User: What surface does this 92-residue minibinder cover on its target, a PpiC domain-containing protein from Winogradskyella?

Target: MLERVSSKTQANVFIKRFKSEVKAEVINITSEDTLYGTLNLSESKKGDTKSIDSVSGKIIYKILGKTEKKSTSYNASIMEFDSNKITISEINSLRSFILKGIKNGEHKFENLARVYSSHPSAKTGGGLGWTKEGTFSKRFEKAIADKRVGQVFSFDEHRENKHYVIVKTEESKNLESITVLKVTDL

Starting binder: GLEASLRFFDRLEDRLQRRIDRADLPDERKRLMYGLVVLAIGLGYREARRAKTDRERRRAERKYKRLAVRVFSMDEDELRRNFRIYRRRMRA

In silico complex, binder last:
């Protein structure tokens, strides 16, 4: 039965029929997941079977299909200010100074981050690198997504007493997403 | 011309940053020093952009180089005083 599974529809029938005998589920594996490389999914085709040995037995993966999806990772540089340490008024004065200086070509974002930011990235100029969606609030991440690369802007996380100057540094990537049926012996 | 002065300030800032990084000083002291360097360089950019002649630009280069280099001879109180002065000037 499992050998014939090559579609999501067939996978769902298999799951329902064999529920009492195996643990089976449909999952997605993206090119960012370690398992993608482990199973060599970049060269896989619909209907292929992959397996891994584990302490509890063999795990079987049936390839059901491939799609592209927008990466849930983003890239930006930040300066962080803590309203528990300096007043909101001082933070706003600093951010006005910072935004004006960058727009007028009087300062570089990276150098101001080294001077003013309270975030650990300050030592390296504020860069976050590729950051997984969910690391910051949804509001924070949407604000970055809505901007053009190179756009510098202010953002407030009032609930956390954190305030920011942010620059979007990269556009989001497209990823390969592989849909598989994962089957584990009970 | 203007581009040459902008490159002068860029190179000066990079050189002073590396010199501060190499200094055997506490991180807080280094942050104050680099803060004042950033302000001096910013004023240098501003004055170079407003200048009408290359003579004026070279005068700005000498002026703000002297200010920036002085961070190495300032004590902590002097660094804090000068930081407040030049931050206010940048905001003007």
């Amino acid at each position: 039965m499992l050998e014939r599974v090559s579609s999501k529809t067939q996978a769902n029938v298999f799951i329902k029929r064999f529920k009492s005998e195996v643990k089976a589920e449909v999952i997605n594996i993206t090119s960012e997941d370690t398992l993608y490389g482990t199973l060599n999914l970049s060269e896989s085709k619909k209907g292929d079977t992959k397996s891994i040995d584990s302490v509890s037995g063999k795990i079987i993966y049936k390839i059901l299909g491939k799609t592209e999806k927008k990466s849930t990772s983003y890239n930006a540089s930040i300066m962080e200010f803590d309203s528990n340490k300096i007043t909101i008024s001082e933070i706003n004065s600093l951010r006005s100074f910072i935004l004006k200086g960058i727009k007028n070509g009087e300062h570089k974002f990276e150098n101001l981050a080294r001077v003013y930011s309270s975030h650990p990235s300050a030592k390296t100029g504020g860069g976050l690198g590729w950051t997984k969606e969910g690391t910051f609030s949804k509001r924070f991440e949407k604000a970055i997504a809505d901007k053009r690369v190179g756009q510098v802007f202010s953002f407030d996380e009032h609930r956390e007493n954190k305030h920011y100057v942010i620059v979007k540094t990269e556009e989001s990537k497209n990823l390969e997403s592989i849909t598989v049926l994962k089957v584990t012996d009970l | 011309g203007l581009e040459a002065s902008l490159r002068f300030f860029d190179r000066l800032e990079d050189r002073l940053q590396r010199r501060i990084d190499r200094a055997d000083l506490p991180d807080e002291r280094k942050r104050l020093m680099y803060g004042l360097v950033v302000l001096a360089i910013g004023l240098g950019y501003r004055e170079a952009r407003r200048a009408k002649t290359d003579r004026e630009r070279r005068r700005a280069e000498r002026k703000y180089k002297r200010l920036a280099v002085r961070v190495f001879s300032m004590d902590e109180d002097e660094l804090r005083r000068n930081f407040r002065i030049y931050r206010r000037r940048m905001r003007a």

Reply: It covers a largely helical patch where the target's L94, F97, V115 and Y116 offer nonpolar surface alongside the polar N111 and the charged E106, K108 and R114. The complexes are computer models, so structures and binding outcomes alike are predicted rather than measured. Each binder mutant is built on and compared with the current lead, initially the starting design.

User: Binder E13 hydrogen-bonds to target N111, and binder R91 to target S93. How do E13->R and R91->M together affect the bound state?

Reply: It is predicted to be destabilised, and no reliable arrangement emerges. Reversing one charge and removing another may disturb both bonds, but the effects cannot be separated.

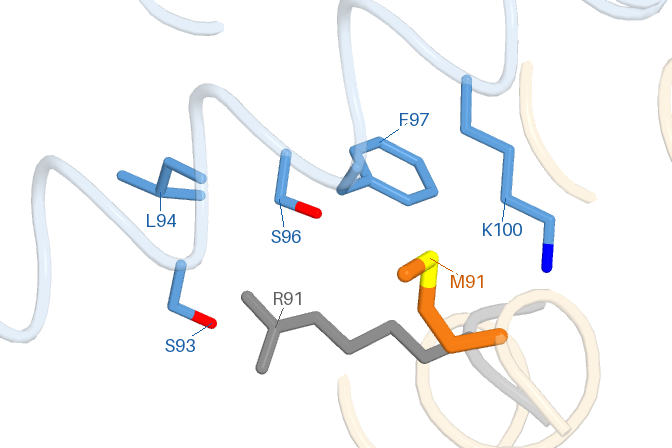
R91->M near target S93, L94 and F97, with the old side chain gray, the new one orange and target residues blue. Only one of the repeated predictions is pictured each time, with dashes for its possible hydrogen bonds; only those that persist from model to model count as bonds in the text.

User: Binder Q17 grazes target R114, while binder M90 rests against target F97, E106 and H107. Is the mutant with Q17->W and M90->N stronger or weaker?

Reply: Neither; predicted binding is about on par, so the current lead stays. W17 lies against target N111 and R114, and N90 keeps target F97 and hydrogen-bonds to H107. Binder Y34 loses its bond to target N111, so gains and losses may cancel.

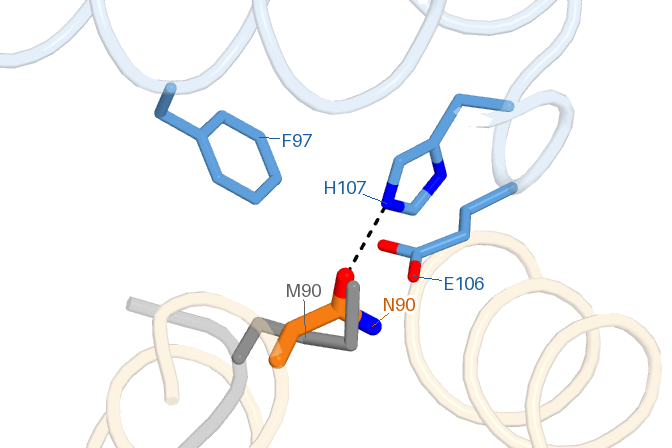
M90->N with target F97, E106 and H107.

User: G35, in binder helix 2, just brushes target V115. Would you keep G35->E or drop it?

Reply: Drop it; predicted binding suffers. The binder's placement becomes uncertain, but a charged side chain probably fits poorly so close to a nonpolar valine.

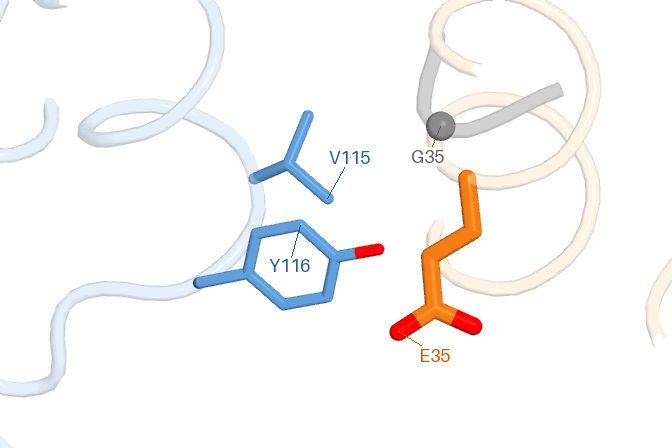
G35->E beside target V115 and Y116.

User: Binder Y34 hydrogen-bonds to target N111 and lies against N111, R114 and V115. Binder G42 skims target E106 and H107. Sort Y34->T with G42->Y: stronger, weaker or no change.

Reply: Weaker in the prediction, with no dependable complex to inspect. Threonine may give up the ring's packing, or the new tyrosine may crowd the target's loop.

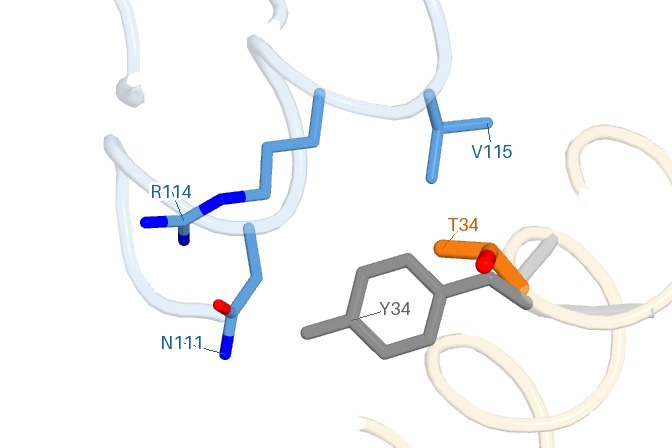
Y34->T laid onto the current lead's pose, with target N111, R114 and V115.

User: Binder E13 bonds to target N111, and binder V38 sits against target V115. Which word fits binding after E13->F and V38->H, stronger or weaker?

Reply: Weaker, as modelled, and the new contacts are unresolved. Histidine may be too large and polar for valine's place, though the phenylalanine could also contribute.

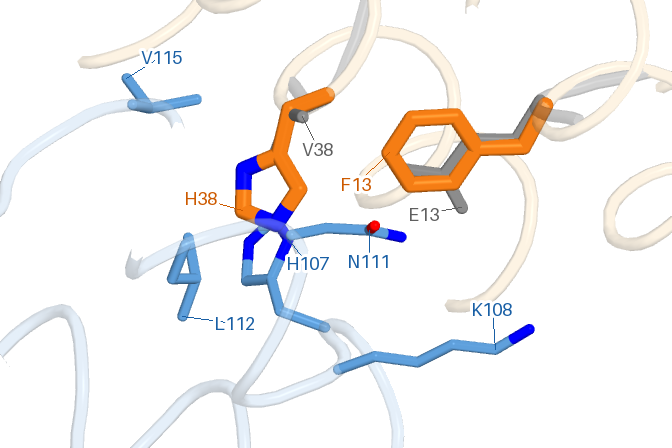
V38->H and E13->F laid onto the current lead's pose, near target K108, N111 and V115.

User: Binder L36 has no lasting target contact, while M90 meets target F97, E106 and H107. Is L36->I with M90->A bad news for binding?

Reply: No, predicted binding improves greatly, and this becomes the current lead. A90 touches only target F97. Binder F83 shifts from target Y116 to V115, binder R91 trades its bond to target S93 for packing against L94, and binder R49 loses its bond to target G105. The small alanine may let helix 4 settle better, but neither mutation is tested alone.

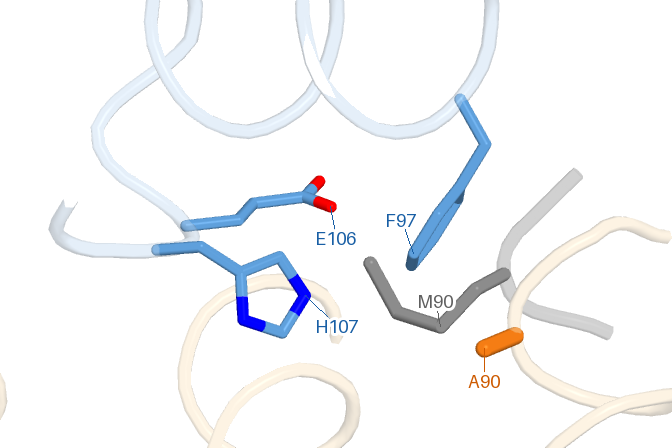
M90->A with target F97, E106 and H107.

User: Binder L39 leans on target F97, and binder E13 bonds to target N111. What do E13->A and L39->M do to the bound state?

Reply: They are predicted to destabilise it severely, leaving no trustworthy placement. Flexible methionine may fit the aromatic ring less well than leucine, although alanine also removes a hydrogen-bonding group.

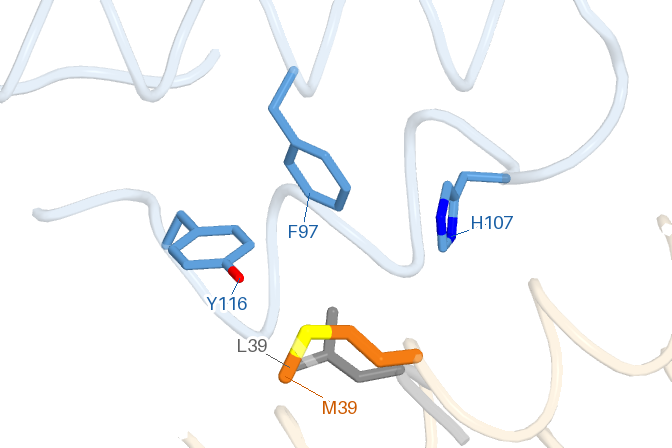
L39->M near target F97, H107 and Y116.

User: Binder Y45 lies against target E106. Is Y45->F stronger or weaker than the current lead?

Reply: Neither; computed binding is similar, and tyrosine stays. F45 still meets target E106, suggesting the hydroxyl is dispensable. Elsewhere, binder D14 and R91 gain polar contacts with target K108 and S93, while binder R31 loses its bond to target V115 and binder L39 leaves target F97.

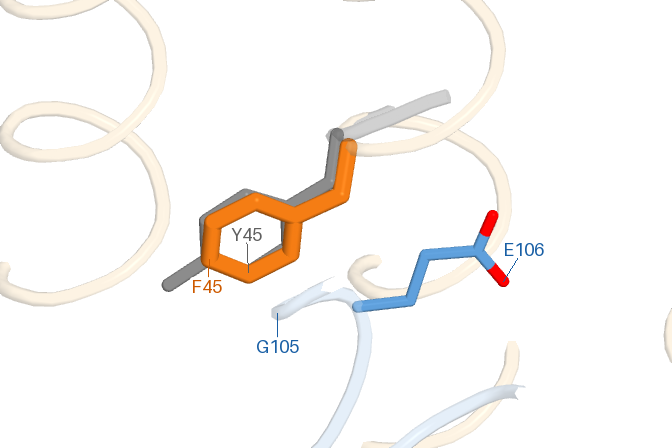
Y45->F beside target G105 and E106.

User: Given binder E13's hydrogen bond to target N111, would you keep or drop E13->T alone?

Reply: Keep it; predicted binding improves, making this the current lead. T13 hardly reaches target N111, so the contacts do not explain the gain.

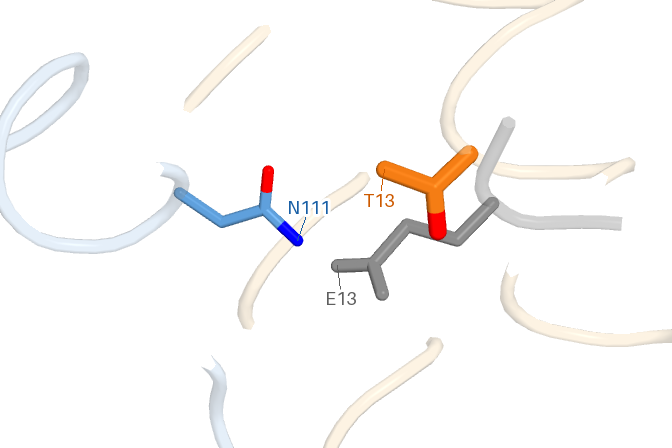
E13->T beside target N111.

User: Binder V38 now touches target N111 and V115, and binder F83 also meets that valine. Where do you place V38->I with F83->L: stronger, weaker or unchanged?

Reply: Much weaker, by prediction. I38 keeps both partners, but L83 has no consistent target contact. Losing the aromatic packing is a plausible cause, as is crowding from the larger isoleucine.

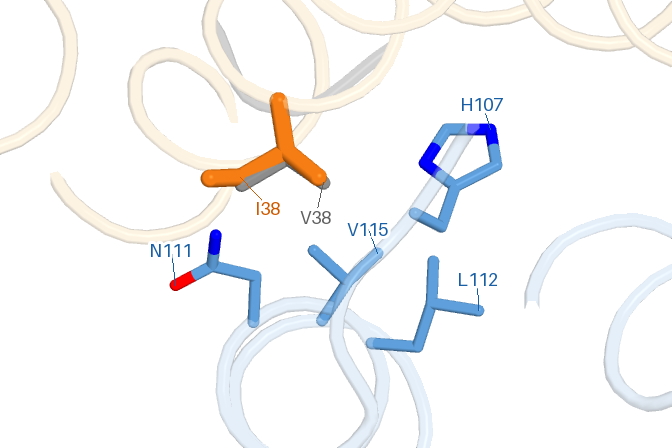
V38->I among target H107, N111, L112 and V115.

User: Binder Q17 now rests on target R114. Pick a word for Q17->I: stronger or weaker?

Reply: Stronger, as computed, and it becomes the current lead. I17 still meets target R114, and its nonpolar branches may better suit arginine's hydrocarbon stem. Binder R91 regains its bond to target S93, while binder D10 loses its salt bridge to target K108.

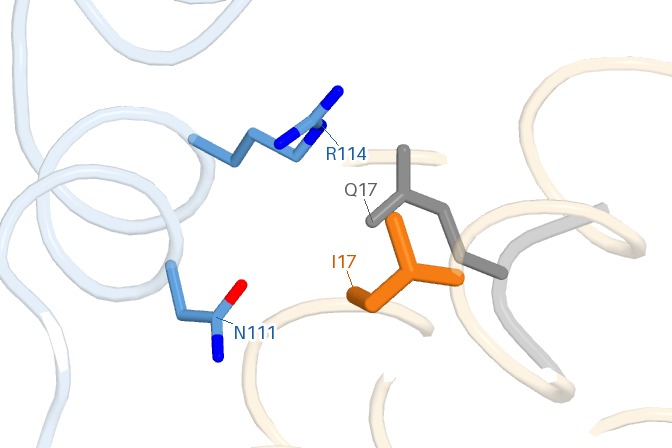
Q17->I with target N111 and R114.

User: Binder R46 lies along target E106 and forms a salt bridge with it. Is R46->H bad news?

Reply: Yes, predicted binding falls. H46 scarcely contacts the glutamate, probably because histidine is shorter and mostly uncharged.

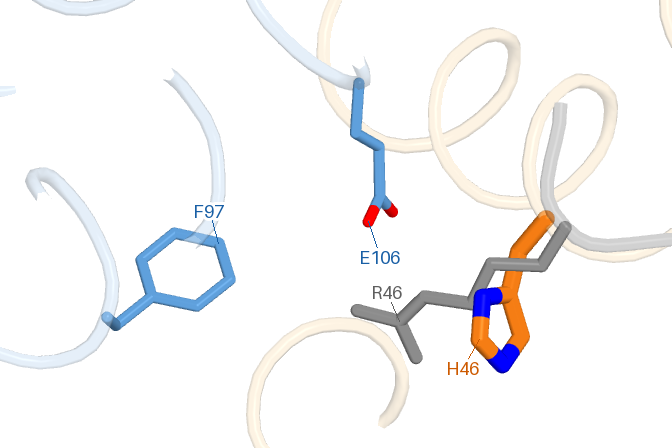
R46->H near target F97 and E106.

User: Binder D14 grazes target K108, and binder D21 forms a salt bridge with target R114. How would you characterise the bound state with D14->K and D21->Q?

Reply: Destabilised, according to the model. K14 makes no lasting contact, and Q21 only brushes target R114. Binder Y34 also leaves that arginine, and binder R91 loses a salt bridge to target E90. Helix 1 likely benefits from negative charge opposite the target's basic residues.

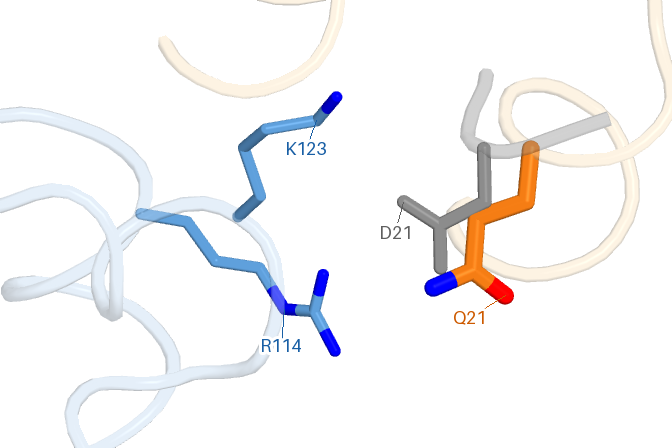
D21->Q with target R114 and K123.

User: Binder R31 hydrogen-bonds to the target backbone at R114, V115 and S117, and binder L39 contacts target F97. Is R31->I with L39->P a stronger or weaker binder?

Reply: Far weaker in the prediction, with no credible bound arrangement. Isoleucine's side chain cannot make those bonds, and proline may distort helix 2; either could account for it.

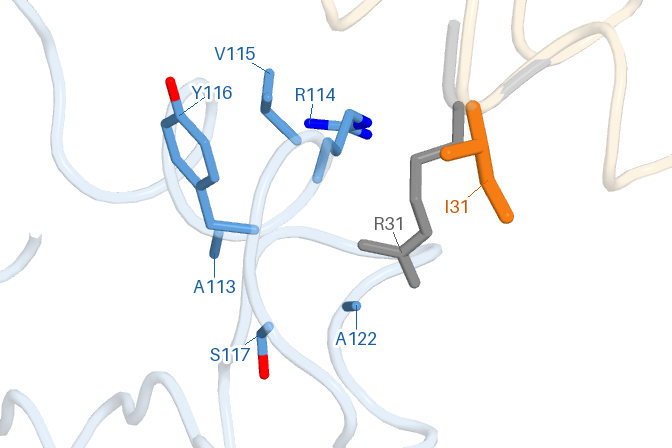
R31->I laid onto the current lead's pose, with target R114, V115 and S117.

User: Returning to binder R46 and its salt bridge to target E106, would you keep R46->Y?

Reply: Drop it; predicted binding suffers badly. Y46 only skims the glutamate. As with histidine, a ring seems a poor substitute for arginine's reach and positive charge.

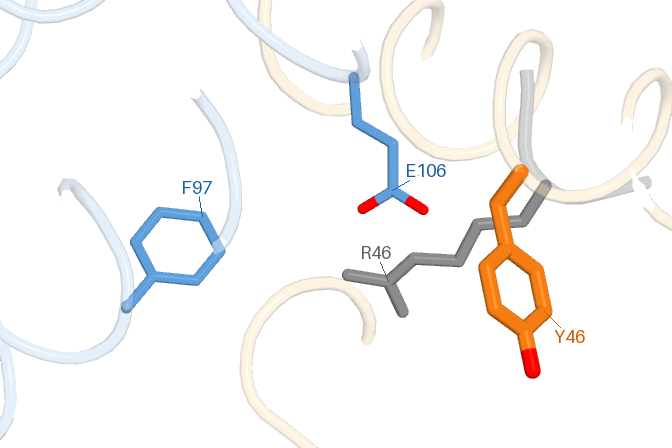
R46->Y near target F97 and E106.

User: Binder R22 has no regular target contact, and binder R87 just reaches target Y116. Sort R22->N with R87->E: stronger, weaker or no change.

Reply: Stronger, as modelled, so both mutations enter the current lead. N22 stays off the target, while E87 rests against target Y116 and hydrogen-bonds to it. That contact is the likelier explanation, though no mutant isolates it.

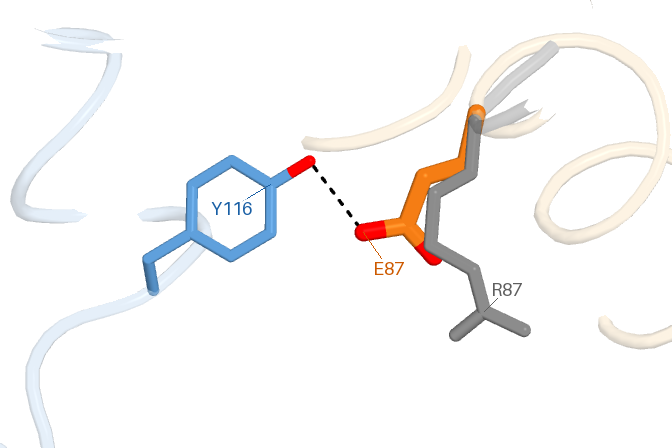
R87->E beside target Y116.

User: Binder T13 makes only glancing contact with target N111. Which word suits the reversal T13->E, stronger or weaker?

Reply: Neither; predicted binding is about equal, and threonine stays. E13 restores the bond to target N111, while binder R31 loses its bond to target S117. Threonine's earlier advantage may depend on the surrounding sequence.

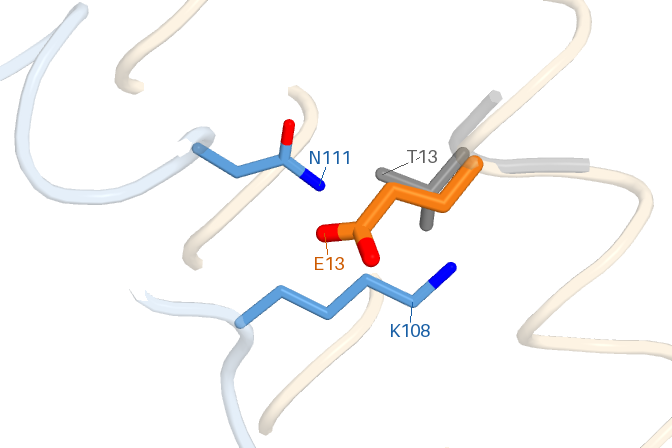
T13->E with target K108 and N111.

User: Which design comes out best overall?

Reply: The one carrying E13->T, Q17->I, R22->N, L36->I, R87->E and M90->A, which is predicted to bind far better than the start, with a confidently modelled interface.

Final binder: GLEASLRFFDRLTDRLIRRIDNADLPDERKRLMYGIVVLAIGLGYREARRAKTDRERRRAERKYKRLAVRVFSMDEDELRRNFRIYERRARA

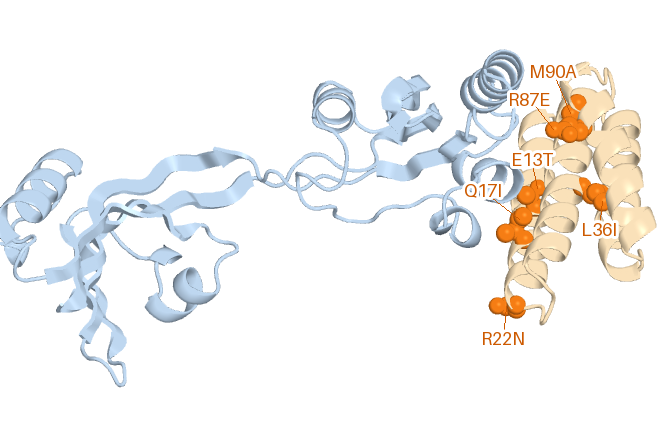
The whole final complex, with the target pale blue, the binder pale orange and side chains that differ from the start as orange spheres.

User: What does this target want from a binder?

Reply: The predictions favor a closely fitted nonpolar center, with binder V38 and F83 against target V115, and binder L39 and a small A90 against target F97. Around it, they favor complementary charges: binder R46 opposite target E106, and binder D14, D21 and D27 opposite target K108, R114 and K123, respectively. Binder I17 and Y34 pack along target R114, while binder R31 hydrogen-bonds to the target backbone, binder E87 to target Y116, and binder R91 to target S93.

Single mutations give the clearest support for the binder's I17, G35 and R46. Its position 45 accepts tyrosine or phenylalanine, and position 13 needs no hydrogen bond to target N111. The other preferences rest on paired mutations or contacts alone.

In the binder, the predictions argue against glutamate at 35 and histidine or tyrosine at 46. Less certainly, they discourage extra bulk at 38 or 42, proline in helix 2, and giving up R31, the rings at 34 and 83, or the acids at 14 and 21.